A minibinder for the OmpA-like domain of motility protein B

The target was the OmpA-like domain of Bacillus subtilis motility protein B, part of the flagellar motor's stator. Its site combined strands near the amino terminus, a largely hydrophobic helix face and neighbouring loops.

Target sequence: SEGLLITIKDSIFFDSGKATIRKEDVPLAKEISNLLVINPPRNIIISGHTDNMPIKNSEFQSNWHLSVMRAVNFMGLLIENPKLDAKVFSAKGYGEYKPVASNKTAEGRSKNRRVEVLILPRG

Starting binder, 76 residues: QKKKGNLSKAGQKLERLEDELEDMEELLELFRKMMKLLYKRAGKKGKFEPNIGLDKRYLKRYAKVKQAVKEEAAKQ

Predicted complex (target, then binder):
Amino acid sequence: SEGLLITIKDSIFFDSGKATIRKEDVPLAKEISNLLVINPPRNIIISGHTDNMPIKNSEFQSNWHLSVMRAVNFMGLLIENPKLDAKVFSAKGYGEYKPVASNKTAEGRSKNRRVEVLILPRG
Amino acid sequence: QKKKGNLSKAGQKLERLEDELEDMEELLELFRKMMKLLYKRAGKKGKFEPNIGLDKRYLKRYAKVKQAVKEEAAKQ
């Protein structure tokens, strides 16, 4: 693929069905942000992904909504770092529709529940 | 050394390949640092499944670029 794709399991930052990053894990997100300080800057895409289990709660209508909001919230914490240029970041969500493993097993679903960080080449 | 002000076409190709290789190595080092960070936060040595991974297609591309630098340098 183009660039380096890094996957991070959802359980590192998020409780089930939640898109807010756990308070105790915010420092980890900030440490990650420091590693992303790259000169000259690279374009970075944050993507959210779920397994195929339906989400049914008052906060999120679908796995699409959950995945988008997780990506946005993670990106939001990263760009609080003043050394990062918000202009090179984008966030998107894919819901359950880009699996990397079988949704028929608990192990596969765990692999599908993730945030991806794509760091693009400089040119 | 970088004393030749105007590189030949072969030298320009090698320099571009070396720049690409350096670019890829920078990202691999970033991944290594991130993996160390997340492994420390997991708390236990020996946890089987790491919470972070990379797309292995990147490693295949890296190997190809590394070989291309080697081959082009041998033409000097």
């Amino acid at each position: 693929s183009e660039g380096l794709l890094i996957t991070i399991k959802d359980s590192i930052f998020f409780d089930s069905g939640k898109a807010t990053i756990r308070k105790e894990d915010v420092p980890l997100a900030k440490e990650i942000s420091n590693l992303l300080v790259i000169n000259p800057p690279r374009n970075i895409i944050i993507s959210g992904h779920t397994d195929n289990m339906p989400i049914k709660n008052s906060e999120f209508q679908s796995n699409w909504h959950l995945s988008v909001m997780r990506a946005v919230n993670f990106m939001g914490l990263l760009i609080e770092n003043p050394k990062l240029d918000a202009k090179v970041f984008s966030a998107k969500g894919y819901g359950e529709y880009k699996p990397v493993a079988s949704n028929k097993t608990a192990e596969g679903r765990s692999k599908n529940r993730r945030v991806e960080v794509l760091i693009l080449p400089r040119g | 050394q970088k004393k030749k002000g105007n590189l030949s076409k072969a030298g320009q190709k090698l320099e571009r390949l070396e720049d690409e290789l350096e670019d890829m190595e920078e990202l691999l080092e970033l991944f290594r640092k991130m993996m160390k960070l997340l492994y420390k936060r997991a708390g236990k040595k020996g946890k089987f499944e790491p919470n972070i991974g990379l797309d292995k297609r990147y490693l295949k591309r890296y190997a190809k670029v590394k070989q291309a630098v080697k081959e082009e340098a041998a033409k000097q």

The binder's first helix laid nonpolar side chains across this site and paired acidic ones with target Arg42 and Arg122. A loop and a second helix followed the target's amino-terminal strand. Each trial mutated the working design, the best binder so far. All structures and shifts in binding came from computation, not measurement.

Trial 1 introduced L27S/E49D/L54T. Leu27 had touched target Leu4, Arg42 and Ile119, Glu49 had grazed target Lys9, and Leu54 had met target Leu4. Computed binding held steady, so the starting design stayed. Ser27 hydrogen-bonded to target Arg42 and Thr54 to the backbone of target Leu5, perhaps offsetting lost packing. Asp49 had no lasting partner.

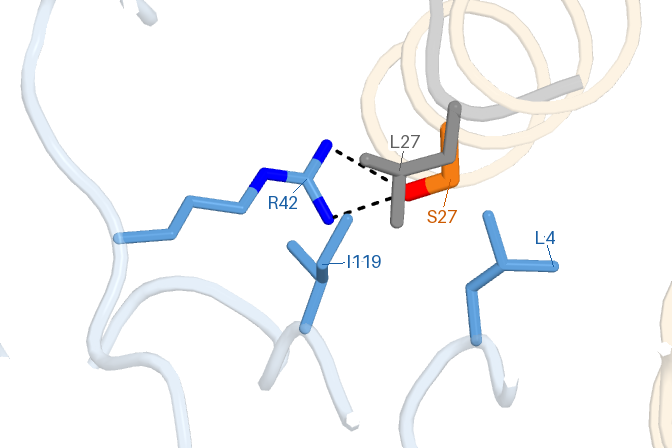
L27S beside target Leu4, Arg42 and Ile119, with the old side chain gray, the new one orange and target residues blue. The close-ups each come from a single predicted structure, whose polar contacts are dashed; the text goes by what most predictions agree on, which may be fewer bonds.

Trial 2 tested L37H/G53H/Y58V. Leu37 had covered target Leu28, Glu31 and Ile32, Gly53 had hydrogen-bonded to target Thr7, and Tyr58 had lain on target Gly3 and Leu4. Computed binding hardly moved, and nothing was kept. The binder shifted, with His37 bonding to target Glu31, His53 to the backbone of target Leu5, and Val58 touching target Glu2 and Gly3. One arrangement apparently replaced a comparable one.

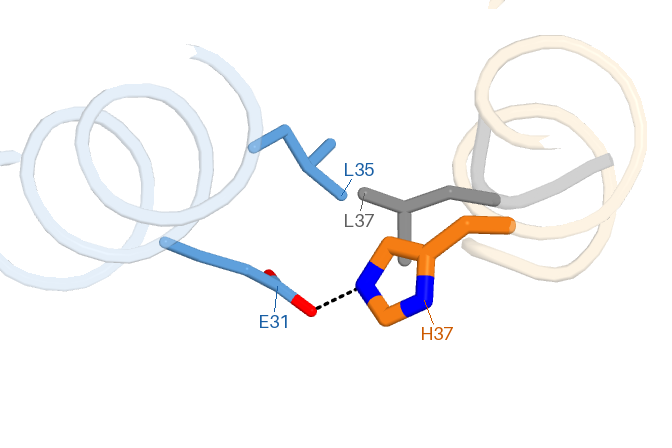
L37H near target Glu31 and Leu35, with the old binder superimposed on the new pose.

In trial 3, L30V/F31Y/D55L replaced a leucine on target Leu36, Ile38 and Ile119, a phenylalanine on target Ile6, and an aspartate whose backbone paired with target Leu5. Computed binding went up, and this became the working design. In a shifted pose, Val30 touched target Ile38, Tyr31 spanned target Leu4 and Ile6, and Leu55 made no stable contact. The helix may have seated better, though no single mutation could be credited.

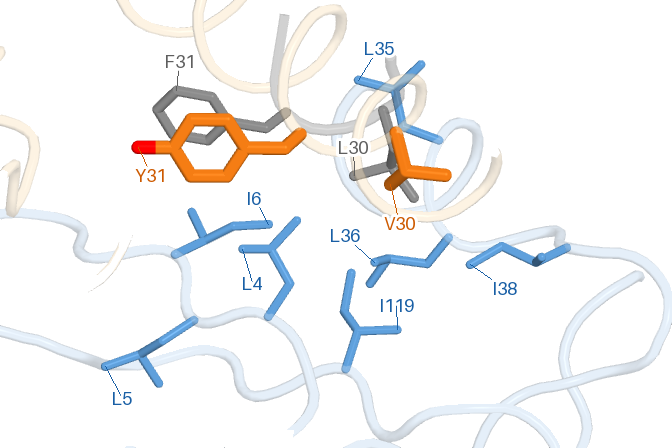
L30V and F31Y among target Leu4, Ile6, Leu36, Ile38 and Ile119.

Trial 4 made R41K/F48Y/L54P. Arg41 had touched target Leu28 and formed a salt bridge with target Glu31, Phe48 had lacked a steady partner, and Leu54 had come to rest on target Leu5. Computed binding went up slightly, and all three were kept. Lys41 and Pro54 preserved their predecessors' contacts, while Tyr48 reached target Ile12, a plausible source of extra nonpolar burial.

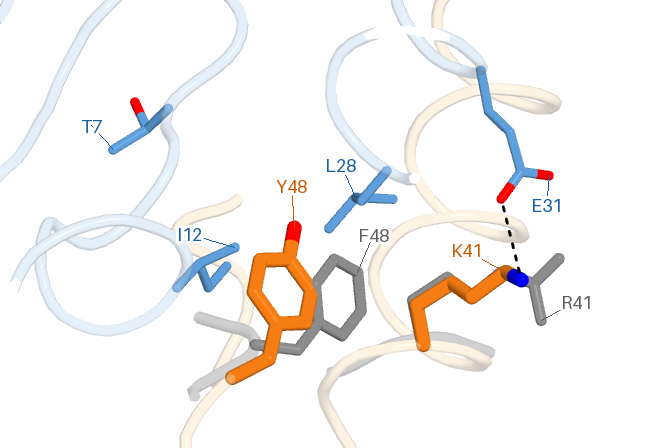
R41K and F48Y with target Thr7, Ile12, Leu28 and Glu31.

Trial 5 combined E26S/Y31W/Y58W. Glu26 had paired with target Arg42, Tyr31 had covered target Leu4 and Ile6, and Tyr58 target Gly3 and Leu4. Computed binding went down, and the set was dropped. Ser26 offered Arg42 only a hydrogen bond, Trp31 left Ile6, and Trp58 lay on target Glu2 and Leu4. The lost salt bridge or the bulkier rings could have been responsible.

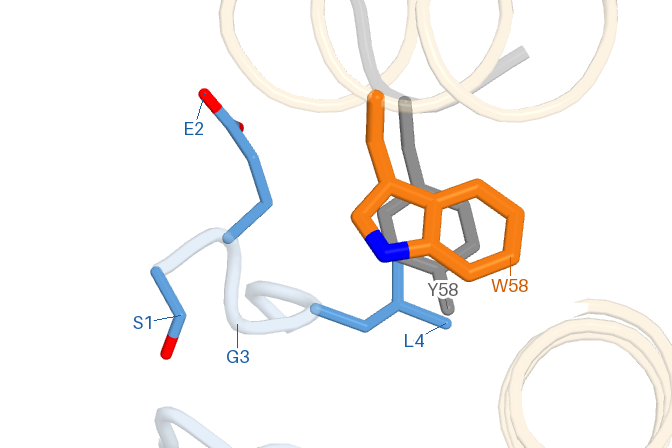
Y58W beside target Ser1, Glu2, Gly3 and Leu4.

Trial 6, K41R/Y48K/Y58F, altered the residues touching target Leu28 and Glu31, Ile12, and Gly3 and Leu4, respectively. The variant was set aside because computed binding went down. Arg41 and Phe58 kept the same partners, but Lys48 left target Ile12 and only brushed target Thr7. Losing the ring at 48 was one likely cost, and the hydroxyl at 58 possibly another.

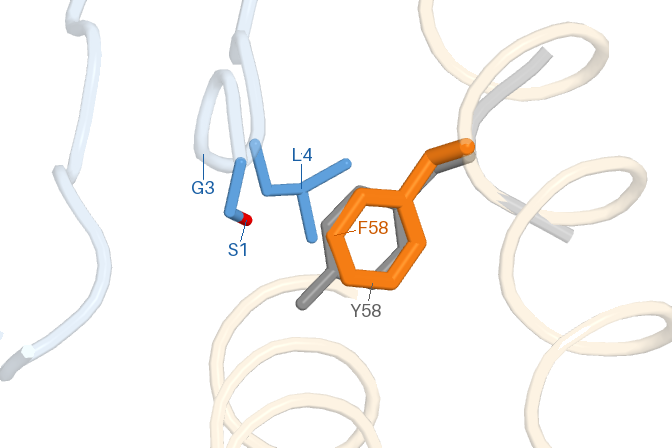
Y58F beside target Ser1, Gly3 and Leu4.

Trial 7 made one mutation, L27I, at a leucine touching target Leu4, Arg42 and Ile119. Computed binding was essentially unchanged, and leucine stayed. Ile27 still met both hydrophobic partners, suggesting that branching mattered little there.

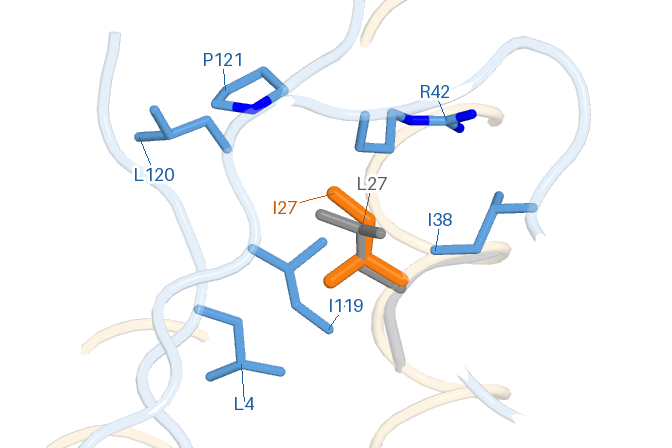
L27I among target Leu4, Ile38, Arg42 and Ile119.

Trial 8 tested D19Q/A42F/K47W. Asp19 had made a backbone hydrogen bond to target Arg122, Ala42 had touched target Ile12, and Lys47 had skimmed target Lys9 and Ser11. With computed binding level, none was adopted. Phe42 extended to target Leu28 and Trp47 made a backbone hydrogen bond to target Lys9. However, Gln19 disengaged and binder Asp23 lost its salt bridge to target Arg42, so gains and losses may have cancelled.

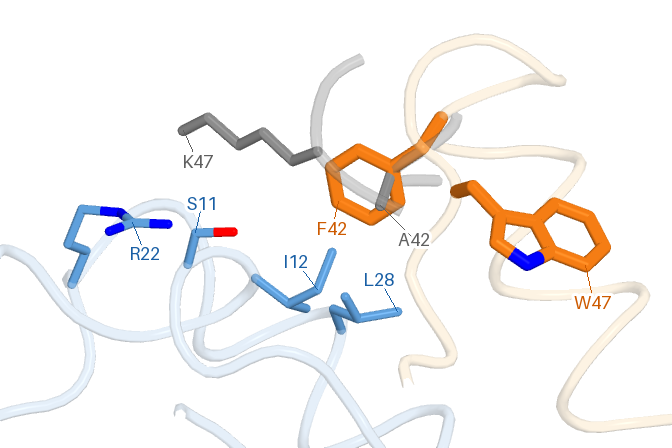
A42F and K47W with target Ser11, Ile12, Arg22 and Leu28.

Trial 9 introduced E22Q/D23E/K33M. Glu22 had paired with target Arg122, Asp23 had engaged target Arg42, Pro121 and Arg122, and Lys33 had leaned on target Leu35. Computed binding went down, leaving the working design in place. Glu23 and Met33 retained those partners, but neutral Gln22 lost the salt bridge. The missing charge, or a poorer fit of the longer acid at 23, may have mattered.

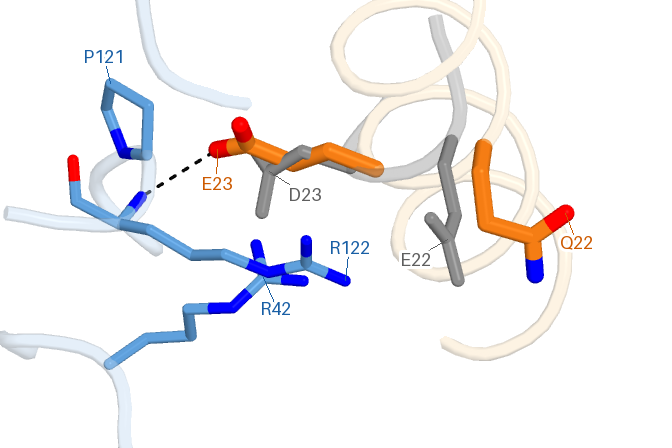
D23E and E22Q near target Arg42, Pro121 and Arg122.

In trial 10, D23S/K41R/Y58K replaced the aspartate paired with target Arg42, the lysine paired with target Glu31, and the tyrosine over target Gly3 and Leu4. Computed binding went down sharply, and the variant was discarded. Ser23 hydrogen-bonded to Arg42 without a charge pair, while Arg41 kept its bridge. Lys58 gained one to target Glu2, but binder Leu27, Tyr31 and Tyr48 all lost hydrophobic contacts. The new polar links probably could not repay these losses.

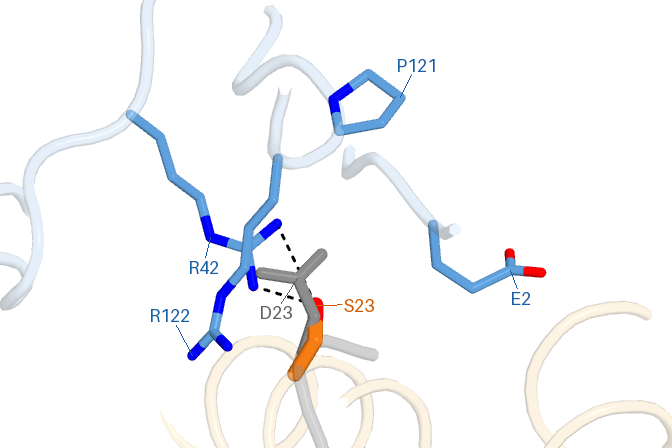
D23S with target Glu2, Arg42, Pro121 and Arg122.

Trial 11, N51D, changed a loop asparagine resting on target Thr7. Computed binding went up a little, and the mutation was carried forward. Asp51 met target Val100, binder Pro50 took over Thr7, and binder Tyr48 added packing and a hydrogen bond to the backbone of target Lys9. Aspartate formed no salt bridge, so its benefit may have come from resettling the loop.

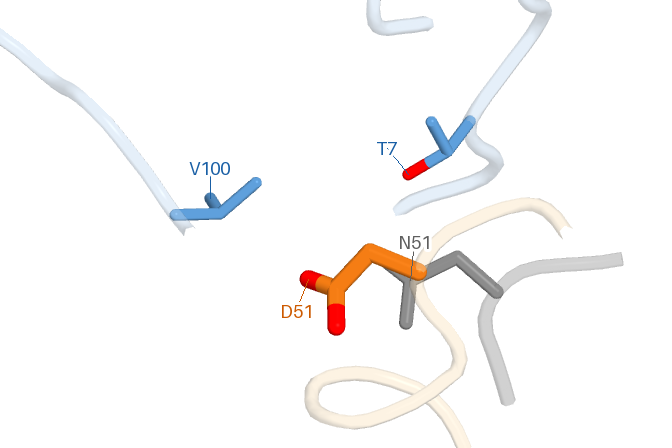
N51D with target Thr7 and Val100.

Trial 12 combined K33Y/L55I/R61S. Lys33 had touched target Leu35, Leu55 had grazed target Leu4, and Arg61 had bonded to target Glu2 and the backbone of Gly3. No clear change in computed binding followed, and nothing was retained. Tyr33 and Ile55 behaved like their predecessors, whereas Ser61 lost both links, suggesting that those polar contacts were dispensable.

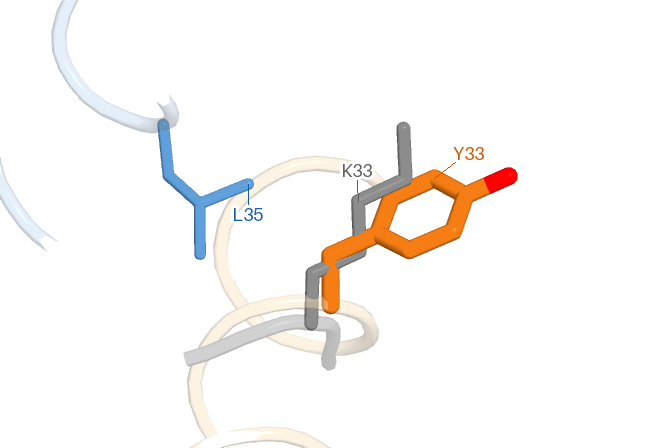
K33Y beside target Leu35.

Trial 13 made A42M/D51T/Y58F. Ala42 had lightly touched target Ile12, Asp51 had met target Val100, and Tyr58 target Gly3 and Leu4. Computed binding went down steeply, and the set was rejected. Met42 reached target Ile12 and Leu28, Thr51 moved to target Leu5 and Thr7, and Phe58 kept only Leu4. Binder Tyr48 lost its hydrogen bond to target Lys9. A disturbed loop and the missing hydroxyl at 58 were both possible causes.

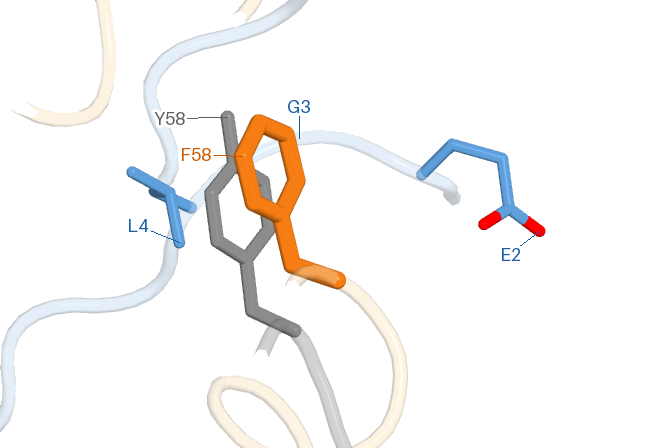
Y58F near target Glu2, Gly3 and Leu4.

Trial 14 applied K33V to the lysine lying on target Leu35. Computed binding stayed about the same, so lysine remained. Valine made the same contact, which apparently needed neither length nor charge.

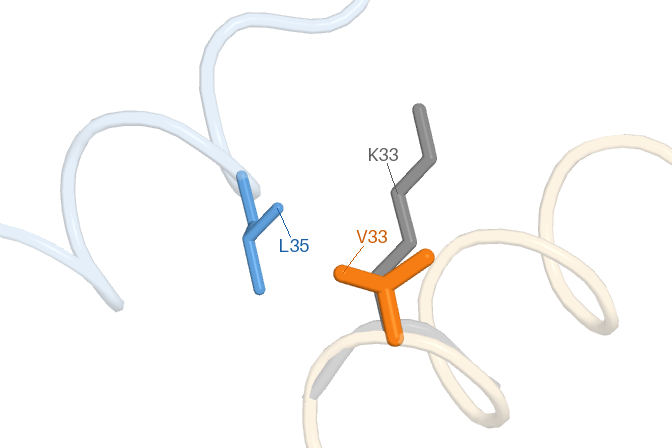
K33V beside target Leu35.

Trial 15 tested E20L/K45Y/D51I. Glu20 had brushed target Ser1, Lys45 had had no regular partner, and Asp51 had touched target Val100. Computed binding went down, and none was kept. Leu20 found no partner, but Tyr45 engaged target Ser11, Ile12, Arg22 and Asp25, and Ile51 met target Thr7 and Lys111. The Tyr48 and Pro50 contacts that had arrived with binder Asp51 disappeared, perhaps outweighing these additions.

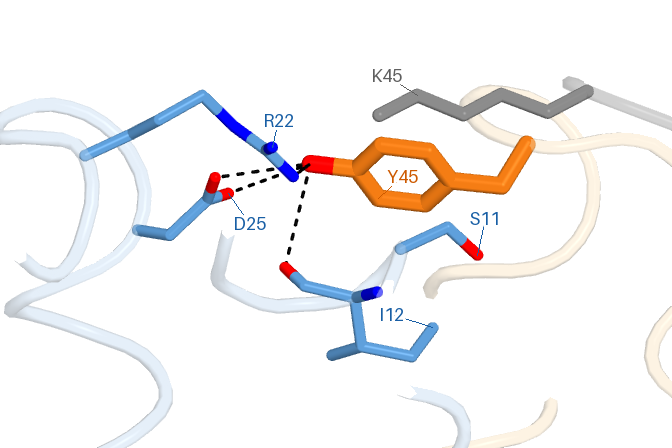
K45Y among target Ser11, Ile12, Arg22 and Asp25.

Trial 16 introduced D19Q/D23E/V30I. Asp19 had bonded to target Arg122, Asp23 had paired with target Arg42, and Val30 had touched target Ile38. The working design stood, as computed binding went down. Gln19 disengaged, Ile30 kept Ile38, and Glu23 moved its salt bridge to Arg122. Together with trial 9, this hinted that the shorter acid suited position 23, although neither trial isolated it.

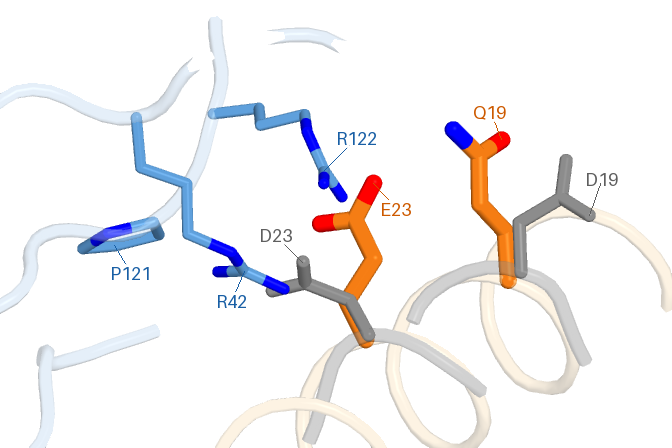
D23E and D19Q near target Arg42, Pro121 and Arg122.

Trial 17 combined Y31W/K41Y/Y48W. Tyr31 had covered target Leu4 and Ile6, and Tyr48 target Lys9 and Ile12. Lys41, by then paired with target Asp25, had lain on target Ile12 and Leu28. Computed binding was little altered, and the mutations were not adopted. Trp31 kept only Leu4, Tyr41 hydrogen-bonded to target Glu31, and Trp48 preserved the packing without the hydrogen bond. Larger rings may have compensated for what was lost.

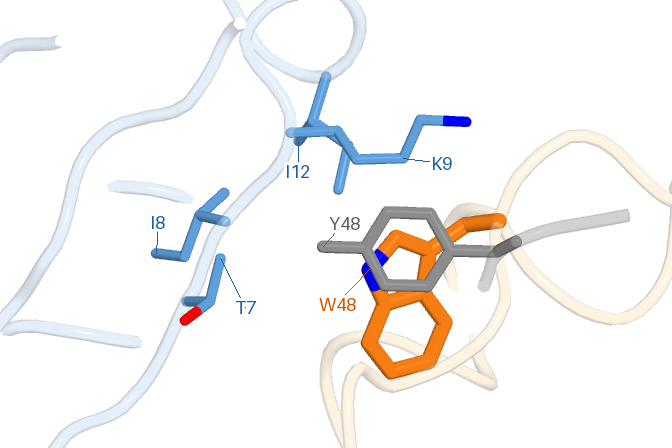
Y48W with target Thr7, Ile8, Lys9 and Ile12.

The best design was that of trial 11, carrying L30V/F31Y/R41K/F48Y/N51D/L54P/D55L. Its computed binding was far above that of the start, and its interface was predicted with confidence.

Final sequence: QKKKGNLSKAGQKLERLEDELEDMEELLEVYRKMMKLLYKKAGKKGKYEPDIGPLKRYLKRYAKVKQAVKEEAAKQ

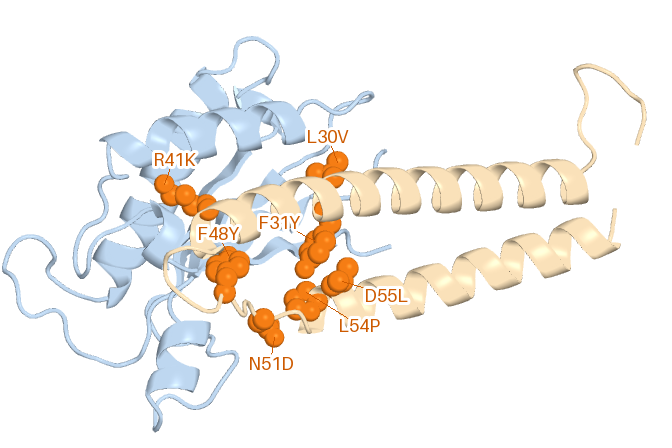
The final complex, with the target pale blue, the binder pale orange and side chains differing from the start as orange spheres.

The predictions favored a first helix with a hydrophobic face. Binder Leu27, Val30 and Tyr31 covered target Leu4, Ile6, Ile38 and Ile119, and binder Met34, Leu37 and Leu38 continued across the target's helices and strand. Charges flanked this face, with binder Asp23 and Glu26 at target Arg42 and binder Lys41 at target Asp25. Beyond the helix, the preferred binder had an aromatic ring at 48 over target Lys9 and Ile12, aspartate at 51, and tyrosine at 58 over target Gly3 and Leu4. Only Asp51 showed its benefit in isolation, while positions 27, 33 and 61 tolerated substitution.

The predictions argued against lengthening the acid at binder position 23, removing the charge at 23 or 26, placing lysine at 48, or placing threonine or isoleucine at 51. Replacing Tyr58 accompanied lower computed binding in every case except valine in an early, shifted pose. All these cautions rested on combined mutations, as did the observation that extra contacts from bulky residues at 42 or 45 brought no net predicted gain.